Student: Which surface does this 88-residue minibinder cover on its target, an XRE family transcriptional regulator from Bacteroidota?

Target: MESPSHLRHIGAMVKQAREYRGLSQEKLAENAALRRATIVDIELGKTNFEINTLVRIASALNFYLDVNLTPAD

Starting binder: EMIVKEEEGNLERFAFLSRDEDYTIVSPFVIDLKGGDPSEPGRLVLGFKRFPLPKSEEEAKEKAKEIADEFFEEYRKAREEEEELLSQ

This is the structural model for those sequences.
């Protein structure tokens, strides 16, 4: 069974934001005080993480994180 | 799969498409540099939407792009309102 779409999509977003800033996975992990393997797993959508982890990653990339909820159909 | 990657001014806009059981999932997101100063914090904006029963792959992509474009337009409007309020 594949990883849930939200984890894969959030992971892809993290990768795009990291590449936008020109950081390696190792440098991002260092800035976010995380293991490099954790960044790798997050970007691949392989791990379920706490929301605070995502906020720390965004902060390490010098972004405020803005999450939007949309009504269900 | 990335179905949108566009750059316009200080915005980069992306959308990802995937499929979960009975739904097609589209996740638009925006990298917003606001005033364009790389030393200032930007904004990383996340959206998530799903729609039922995937149609043909081509039809699913077209619908997902429409959903993503709506998200991008809603964000643009929200930014304009924010700027207007801050200018008071």
């Amino acid at each position: 069974m594949e990883s849930p779409s939200h984890l894969r999509h959030i992971g892809a977003m993290v990768k795009q934001a990291r590449e936008y800033r020109g950081l390696s996975q190792e440098k991002l992990a260092e800035n976010a005080a995380l293991r490099r393997a954790t960044i790798v797993d997050i970007e691949l959508g392989k791990t379920n993480f706490e929301i605070n982890t995502l906020v720390r990653i965004a902060s390490a990339l010098n972004f405020y994180l803005d999450v939007n909820l949309t009504p269900a159909d | 799969e990335m179905i949108v990657k566009e750059e316009e001014g200080n915005l980069e806009r992306f959308a990802f498409l995937s499929r979960d059981e009975d739904y097609t999932i589209v996740s638009p997101f925006v990298i917003d540099l606001k005033g364009g100063d790389p030393s200032e914090p930007g904004r990383l904006v996340l959206g998530f939407k799903r729609f039922p029963l995937p149609k043909s792959e081509e039809e699913a992509k077209e619908k997902a792009k429409e959903i993503a474009d709506e998200f991008f337009e809603e964000y643009r409007k929200a930014r304009e309102e924010e700027e207007e309020l801050l200018s008071q």

Tutor: Its sheet lies over the target's helix from Ser5 to Arg21, and its fourth strand pairs with the target's strand from Phe63 to Asn68. All structures and effects on binding here are computed, with no assay behind them.

Student: In the first round, are the binder mutations I25P, F29L and E40R likely to reinforce the interaction?

Tutor: No, they likely undermine it severely. Ile25 originally rests on target Ser5 and His9, and Phe29 on Met13 and Gln16, while Glu40 is peripheral. No reliable pose emerges now. Proline may disrupt the strand, but no mutation is isolated.

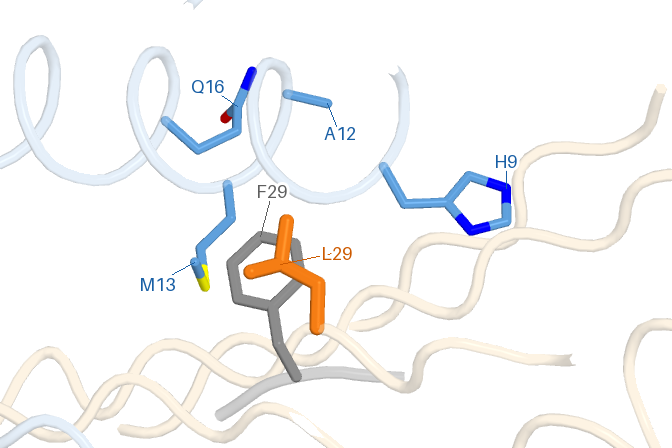
F29L near target His9, Ala12, Met13 and Gln16, with the old side chain gray, the new orange and the target's residues blue. Each close-up shows one of several predicted models, with close polar atoms joined by dashes; the description keeps to bonds found in a majority of the models.

Student: Does combining E12Q, I25V and L44T give a poorer binder than the best design so far?

Tutor: Yes, it is predicted to be much poorer. Positions 12 and 25 keep their partners, but Thr44 loses leucine's contact with target Ala17, and backbone hydrogen bonds to target Asp66 and Asn68 disappear. Weakened strand pairing is a plausible cause.

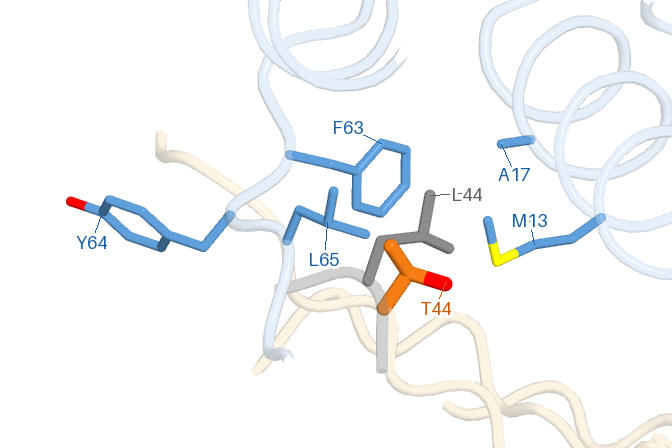
L44T beside target Met13, Ala17 and Phe63.

Student: Would you expect E12L, E40L and R43Y to help the binder engage?

Tutor: No, predicted engagement seems unaffected. Leu12 still lies against target Tyr20, position 40 stays marginal, and position 43 trades target Asp66 for Tyr64, perhaps an even exchange.

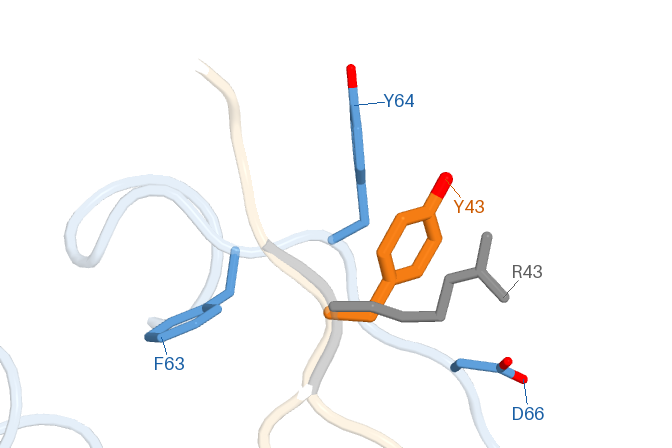
R43Y with target Tyr64 and Asp66.

Student: Does K5R weaken binding?

Tutor: No, modelled binding looks unaffected. Both positively charged side chains, on the binder's first strand, only graze target Gln16.

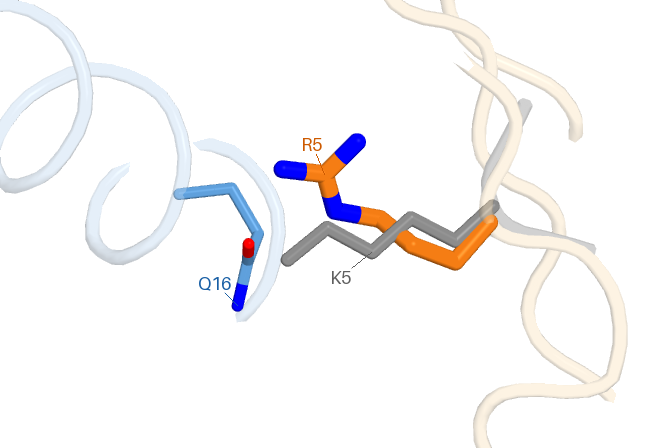
K5R near target Gln16.

Student: Does the L44A variant bind more tightly?

Tutor: No, predicted binding is far weaker. Alanine touches target Met13 and Phe63 but misses Ala17, and the backbone bonds at position 44 vanish. Binder residues 43, 45 and 46 also lose contacts with target Asp66. Leucine's hydrophobic bulk apparently holds this strand in place.

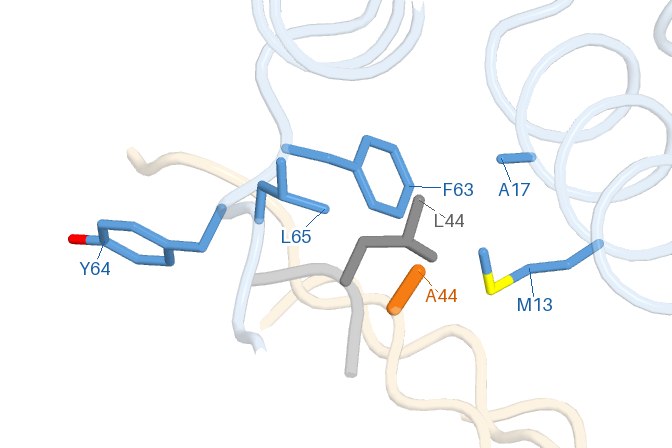
L44A among target Met13, Ala17 and Phe63.

Student: What happens with M2S, F29A and G42Y?

Tutor: Predicted binding decreases sharply. Ser2 gives up a faint contact with target Gln16, and Ala29 loses that partner too. Tyr42 adds packing on target Arg21 and Phe63, but the binder's Leu44 leaves Ala17. Lost aromatic packing and crowding could both contribute.

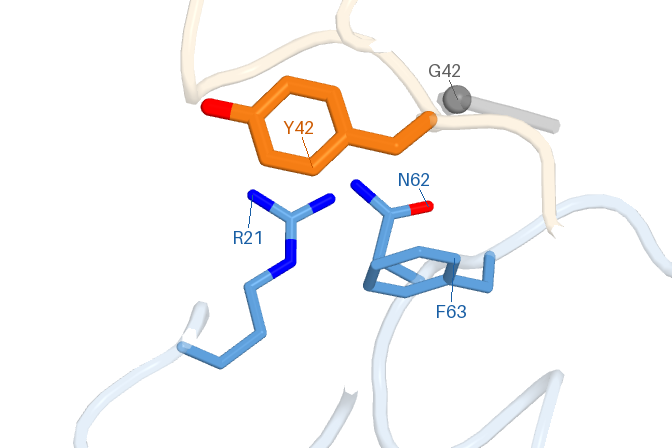
G42Y beside target Arg21, Asn62 and Phe63.

Student: Is D20E likely to reinforce the interaction?

Tutor: No, it likely stays as is. The longer acid in this loop still hydrogen-bonds to target Ser5. The binder's Ser18 and Ile25 lose contact with that serine, at no evident cost.

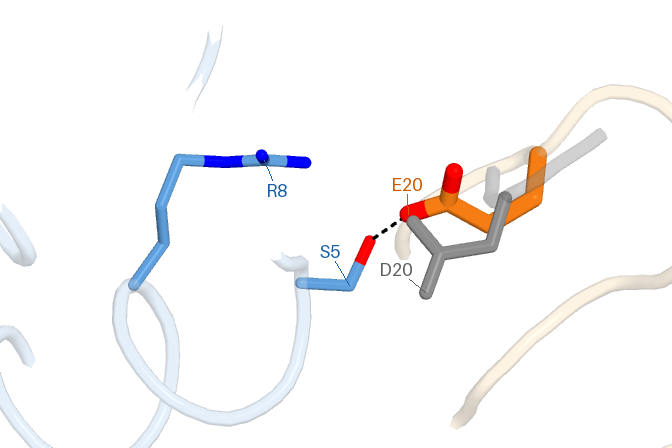
D20E near target Ser5 and Arg8.

Student: Is the S18K variant a poorer binder?

Tutor: Yes, it is predicted to be poorer. Ser18, on the second strand, hydrogen-bonds to target Ser5 and His9. Lysine trades those bonds for a salt bridge with target Glu2 and sits near the like-charged Arg8. The binder's Asp20 and Ile25 also lose their contacts, suggesting that a long side chain fits badly.

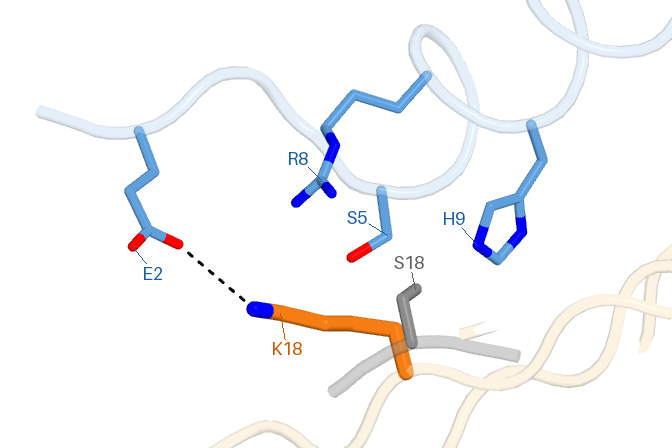
S18K among target Glu2, Ser5, Arg8 and His9.

Student: Would you expect L17E to help?

Tutor: No, computed engagement seems unchanged. Leucine and glutamate alike just brush target His9, so the added charge probably matters little.

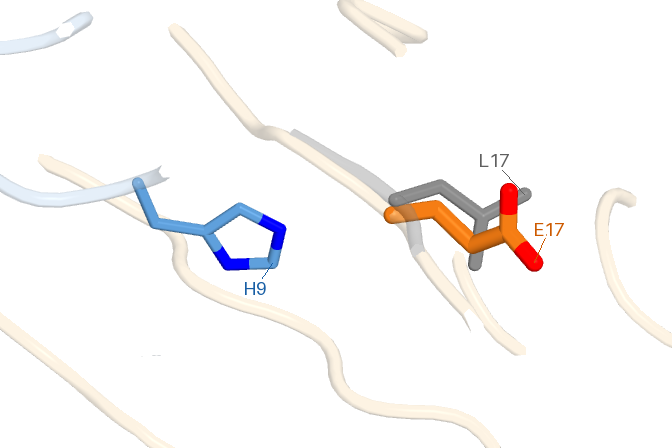
L17E near target His9.

Student: Does L44I weaken binding?

Tutor: Yes, in the prediction it does. Isoleucine keeps target Phe63 and its own backbone bonds but swaps Ala17 for Met13, and the binder's Leu46 loses its strand pairing with target Asp66 and Asn68. The two isomers branch differently, so shape seems to matter as well as hydrophobicity.

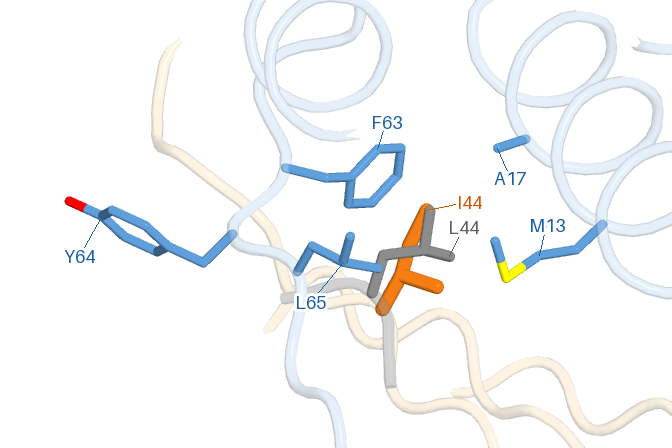
L44I among target Met13, Ala17 and Phe63.

Student: Does the G42S variant bind more tightly?

Tutor: No, binding is expected to be much weaker. Serine keeps glycine's backbone bonds to target Asn62 and Tyr64 and adds a contact with Phe63. However, the binder's Glu12 leaves target Tyr20, and its Arg43 and Leu46 lose contacts with Asp66. Even a small side chain here may shift the strand.

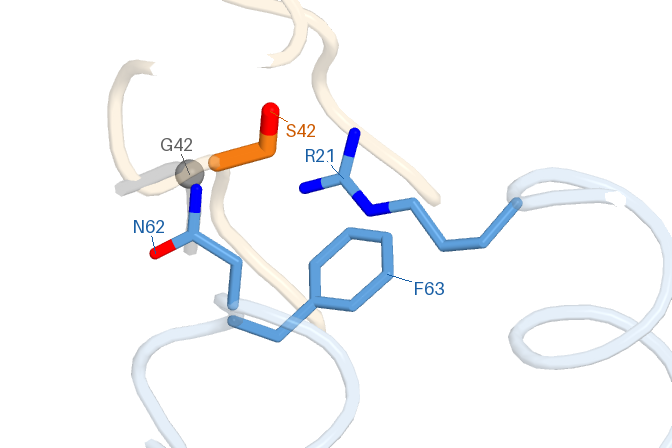
G42S beside target Arg21, Asn62 and Phe63.

Student: Suppose we introduce L17Q. What happens?

Tutor: Predicted binding stays put. Like leucine, glutamine hardly meets target His9.

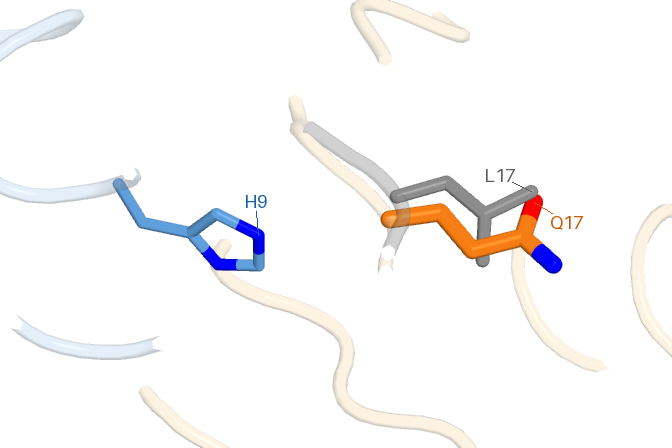
L17Q near target His9.

Student: Are E12D, I31L and R50M likely to reinforce the interaction?

Tutor: No, they likely undermine it. The shorter Asp12 nearly loses target Tyr20, Leu31 adds Ala17 to its packing on Tyr20 and Phe63, and position 50 has no stable partner before or after. Poorer coverage of Tyr20 might explain it, though the effects cannot be separated.

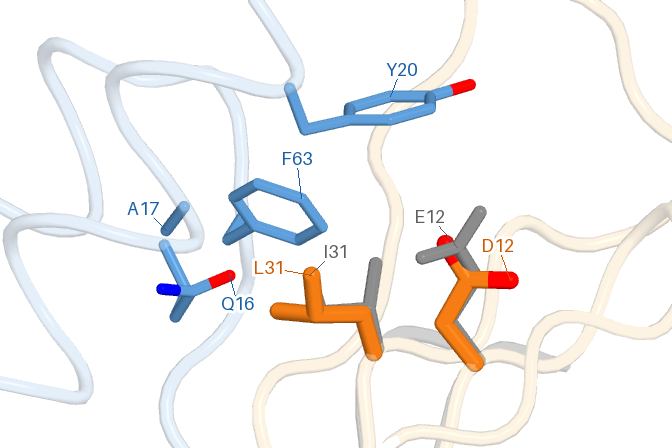
I31L and E12D around target Ala17, Tyr20 and Phe63.

Student: Do I25T, S27H and L46R make a poorer binder?

Tutor: Yes, far poorer by prediction. Ile25 and Ser27 originally meet target His9, and Leu46 nestles against Met13, Leu65 and Val67. The variant has no dependable pose. Burying arginine in that hydrophobic patch could be costly, but the other mutations may share the blame.

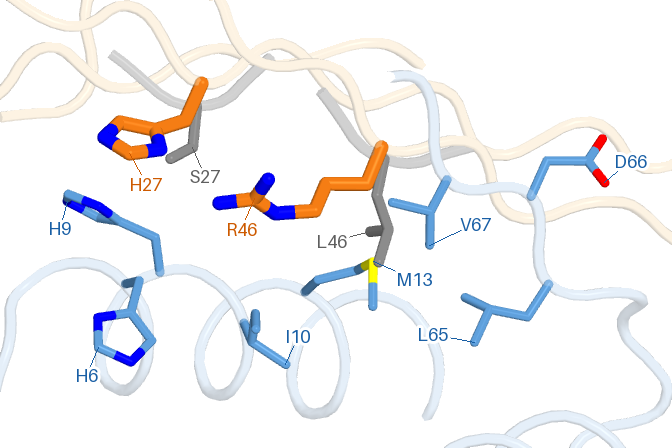
L46R and S27H near target His9, Met13, Leu65 and Val67.

Student: Would you expect I25L to help?

Tutor: Yes, it should help, so it carries forward. On the third strand, leucine keeps target Ser5 and His9 and also reaches His6, while the binder's Phe48 gains target Ile10. The broader packing seems to outweigh a lost hydrogen bond between binder Ser18 and target Ser5.

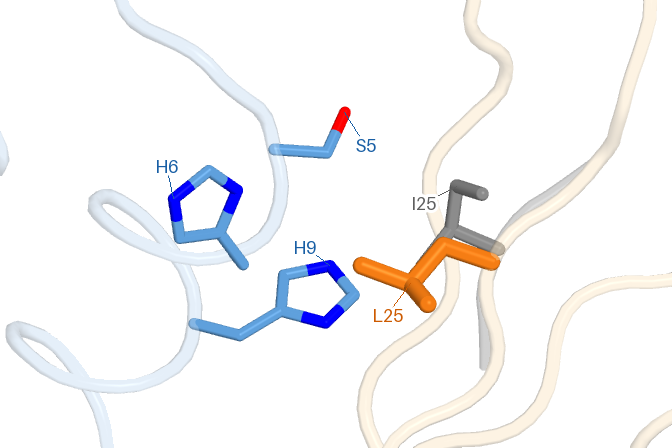
I25L against target Ser5, His6 and His9.

Student: Does adding K5R, V45S and L46I weaken binding?

Tutor: No, it strengthens predicted binding, and all three are kept. Ser45 stays against target Asp66 and adds a hydrogen bond to Asn68, which valine's side chain cannot make. Ile46 exchanges target Leu65 for Ile10 with its backbone bonds intact, and the binder's Arg43 gains a salt bridge with Asp66. Binder Ser18 also bonds to target Arg8. K5R alone looked neutral and still only skims target Gln16, which points to the other two without separating them.

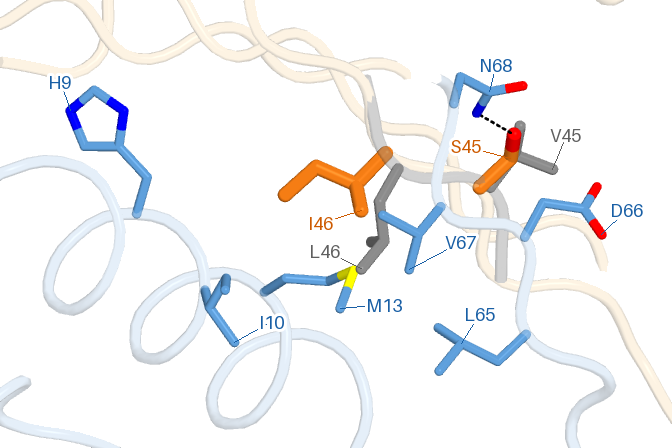
L46I and V45S near target Ile10, Met13, Asp66, Val67 and Asn68.

Student: With E12K, is binding tighter than in the best design so far?

Tutor: Yes, it is modelled as tighter, and the mutation stays. Lysine lies on target Tyr20 as glutamate does, but now the binder's Glu7 hydrogen-bonds to that tyrosine and its Phe14 packs against it. Binder Ser39 also gains a backbone bond to target Asn62. Reversing the charge may help neighbouring residues settle around the ring.

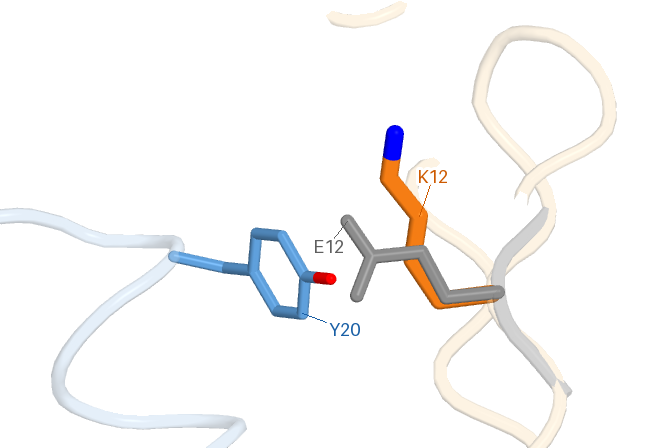
E12K against target Tyr20.

Student: What happens if we introduce S18L?

Tutor: Predicted binding decreases greatly. Leucine touches target Ser5 but cannot replace serine's hydrogen bonds to Arg8 and His9, and the binder's Asp20 loses its bond to Ser5. As with lysine, a larger side chain seems to disturb this polar cluster.

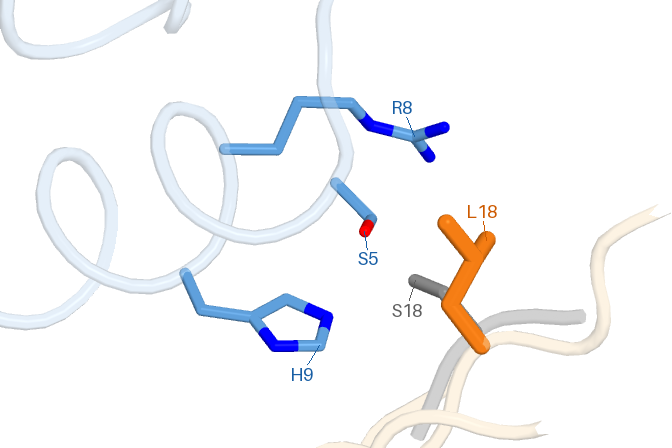
S18L among target Ser5, Arg8 and His9.

Student: Is L17I likely to reinforce the interaction?

Tutor: No, it likely leaves it as is. Isoleucine, too, makes only glancing contact with target His9.

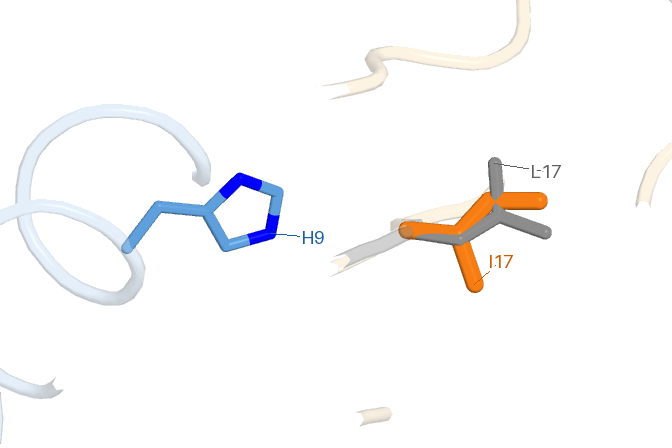
L17I near target His9.

Student: Which design is best overall?

Tutor: The one carrying K5R, E12K, I25L, V45S and L46I, predicted to bind far better than the start: EMIVREEEGNLKRFAFLSRDEDYTLVSPFVIDLKGGDPSEPGRLSIGFKRFPLPKSEEEAKEKAKEIADEFFEEYRKAREEEEELLSQ

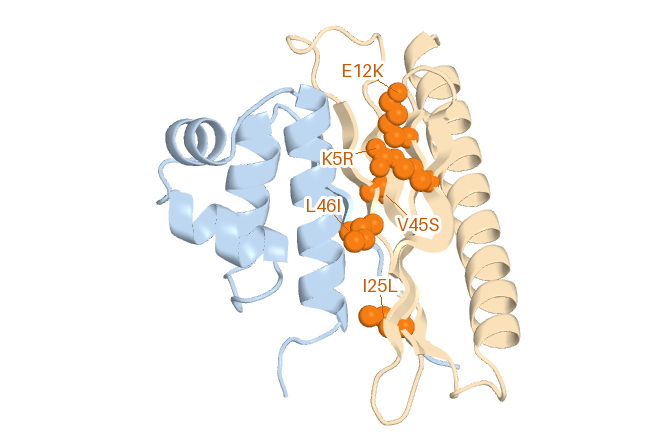
The final complex, with the target pale blue, the binder pale orange and side chains that differ from the start as orange spheres.

Student: So what does this target want from a binder?

Tutor: The predictions favor a well-seated strand paired with target Asn62 through Asn68. That means glycine at binder position 42 and leucine at 44, reaching target Ala17 and Phe63. Serine at 45 and isoleucine at 46 are favored as a pair, offering a hydrogen bond to target Asn68 and hydrophobic packing on Ile10, Met13 and Val67.

Along the target's helix, they favor a small, polar serine at binder position 18 for Arg8 and His9, leucine at 25 for His6 and His9, and lysine at 12 beside Tyr20. Binder position 17 tolerates varied chemistry.

They argue against a side chain at 42, a smaller or beta-branched residue at 44, and bulk at 18. Proline at 25 and arginine at 46 look risky too, although each appears only alongside other mutations.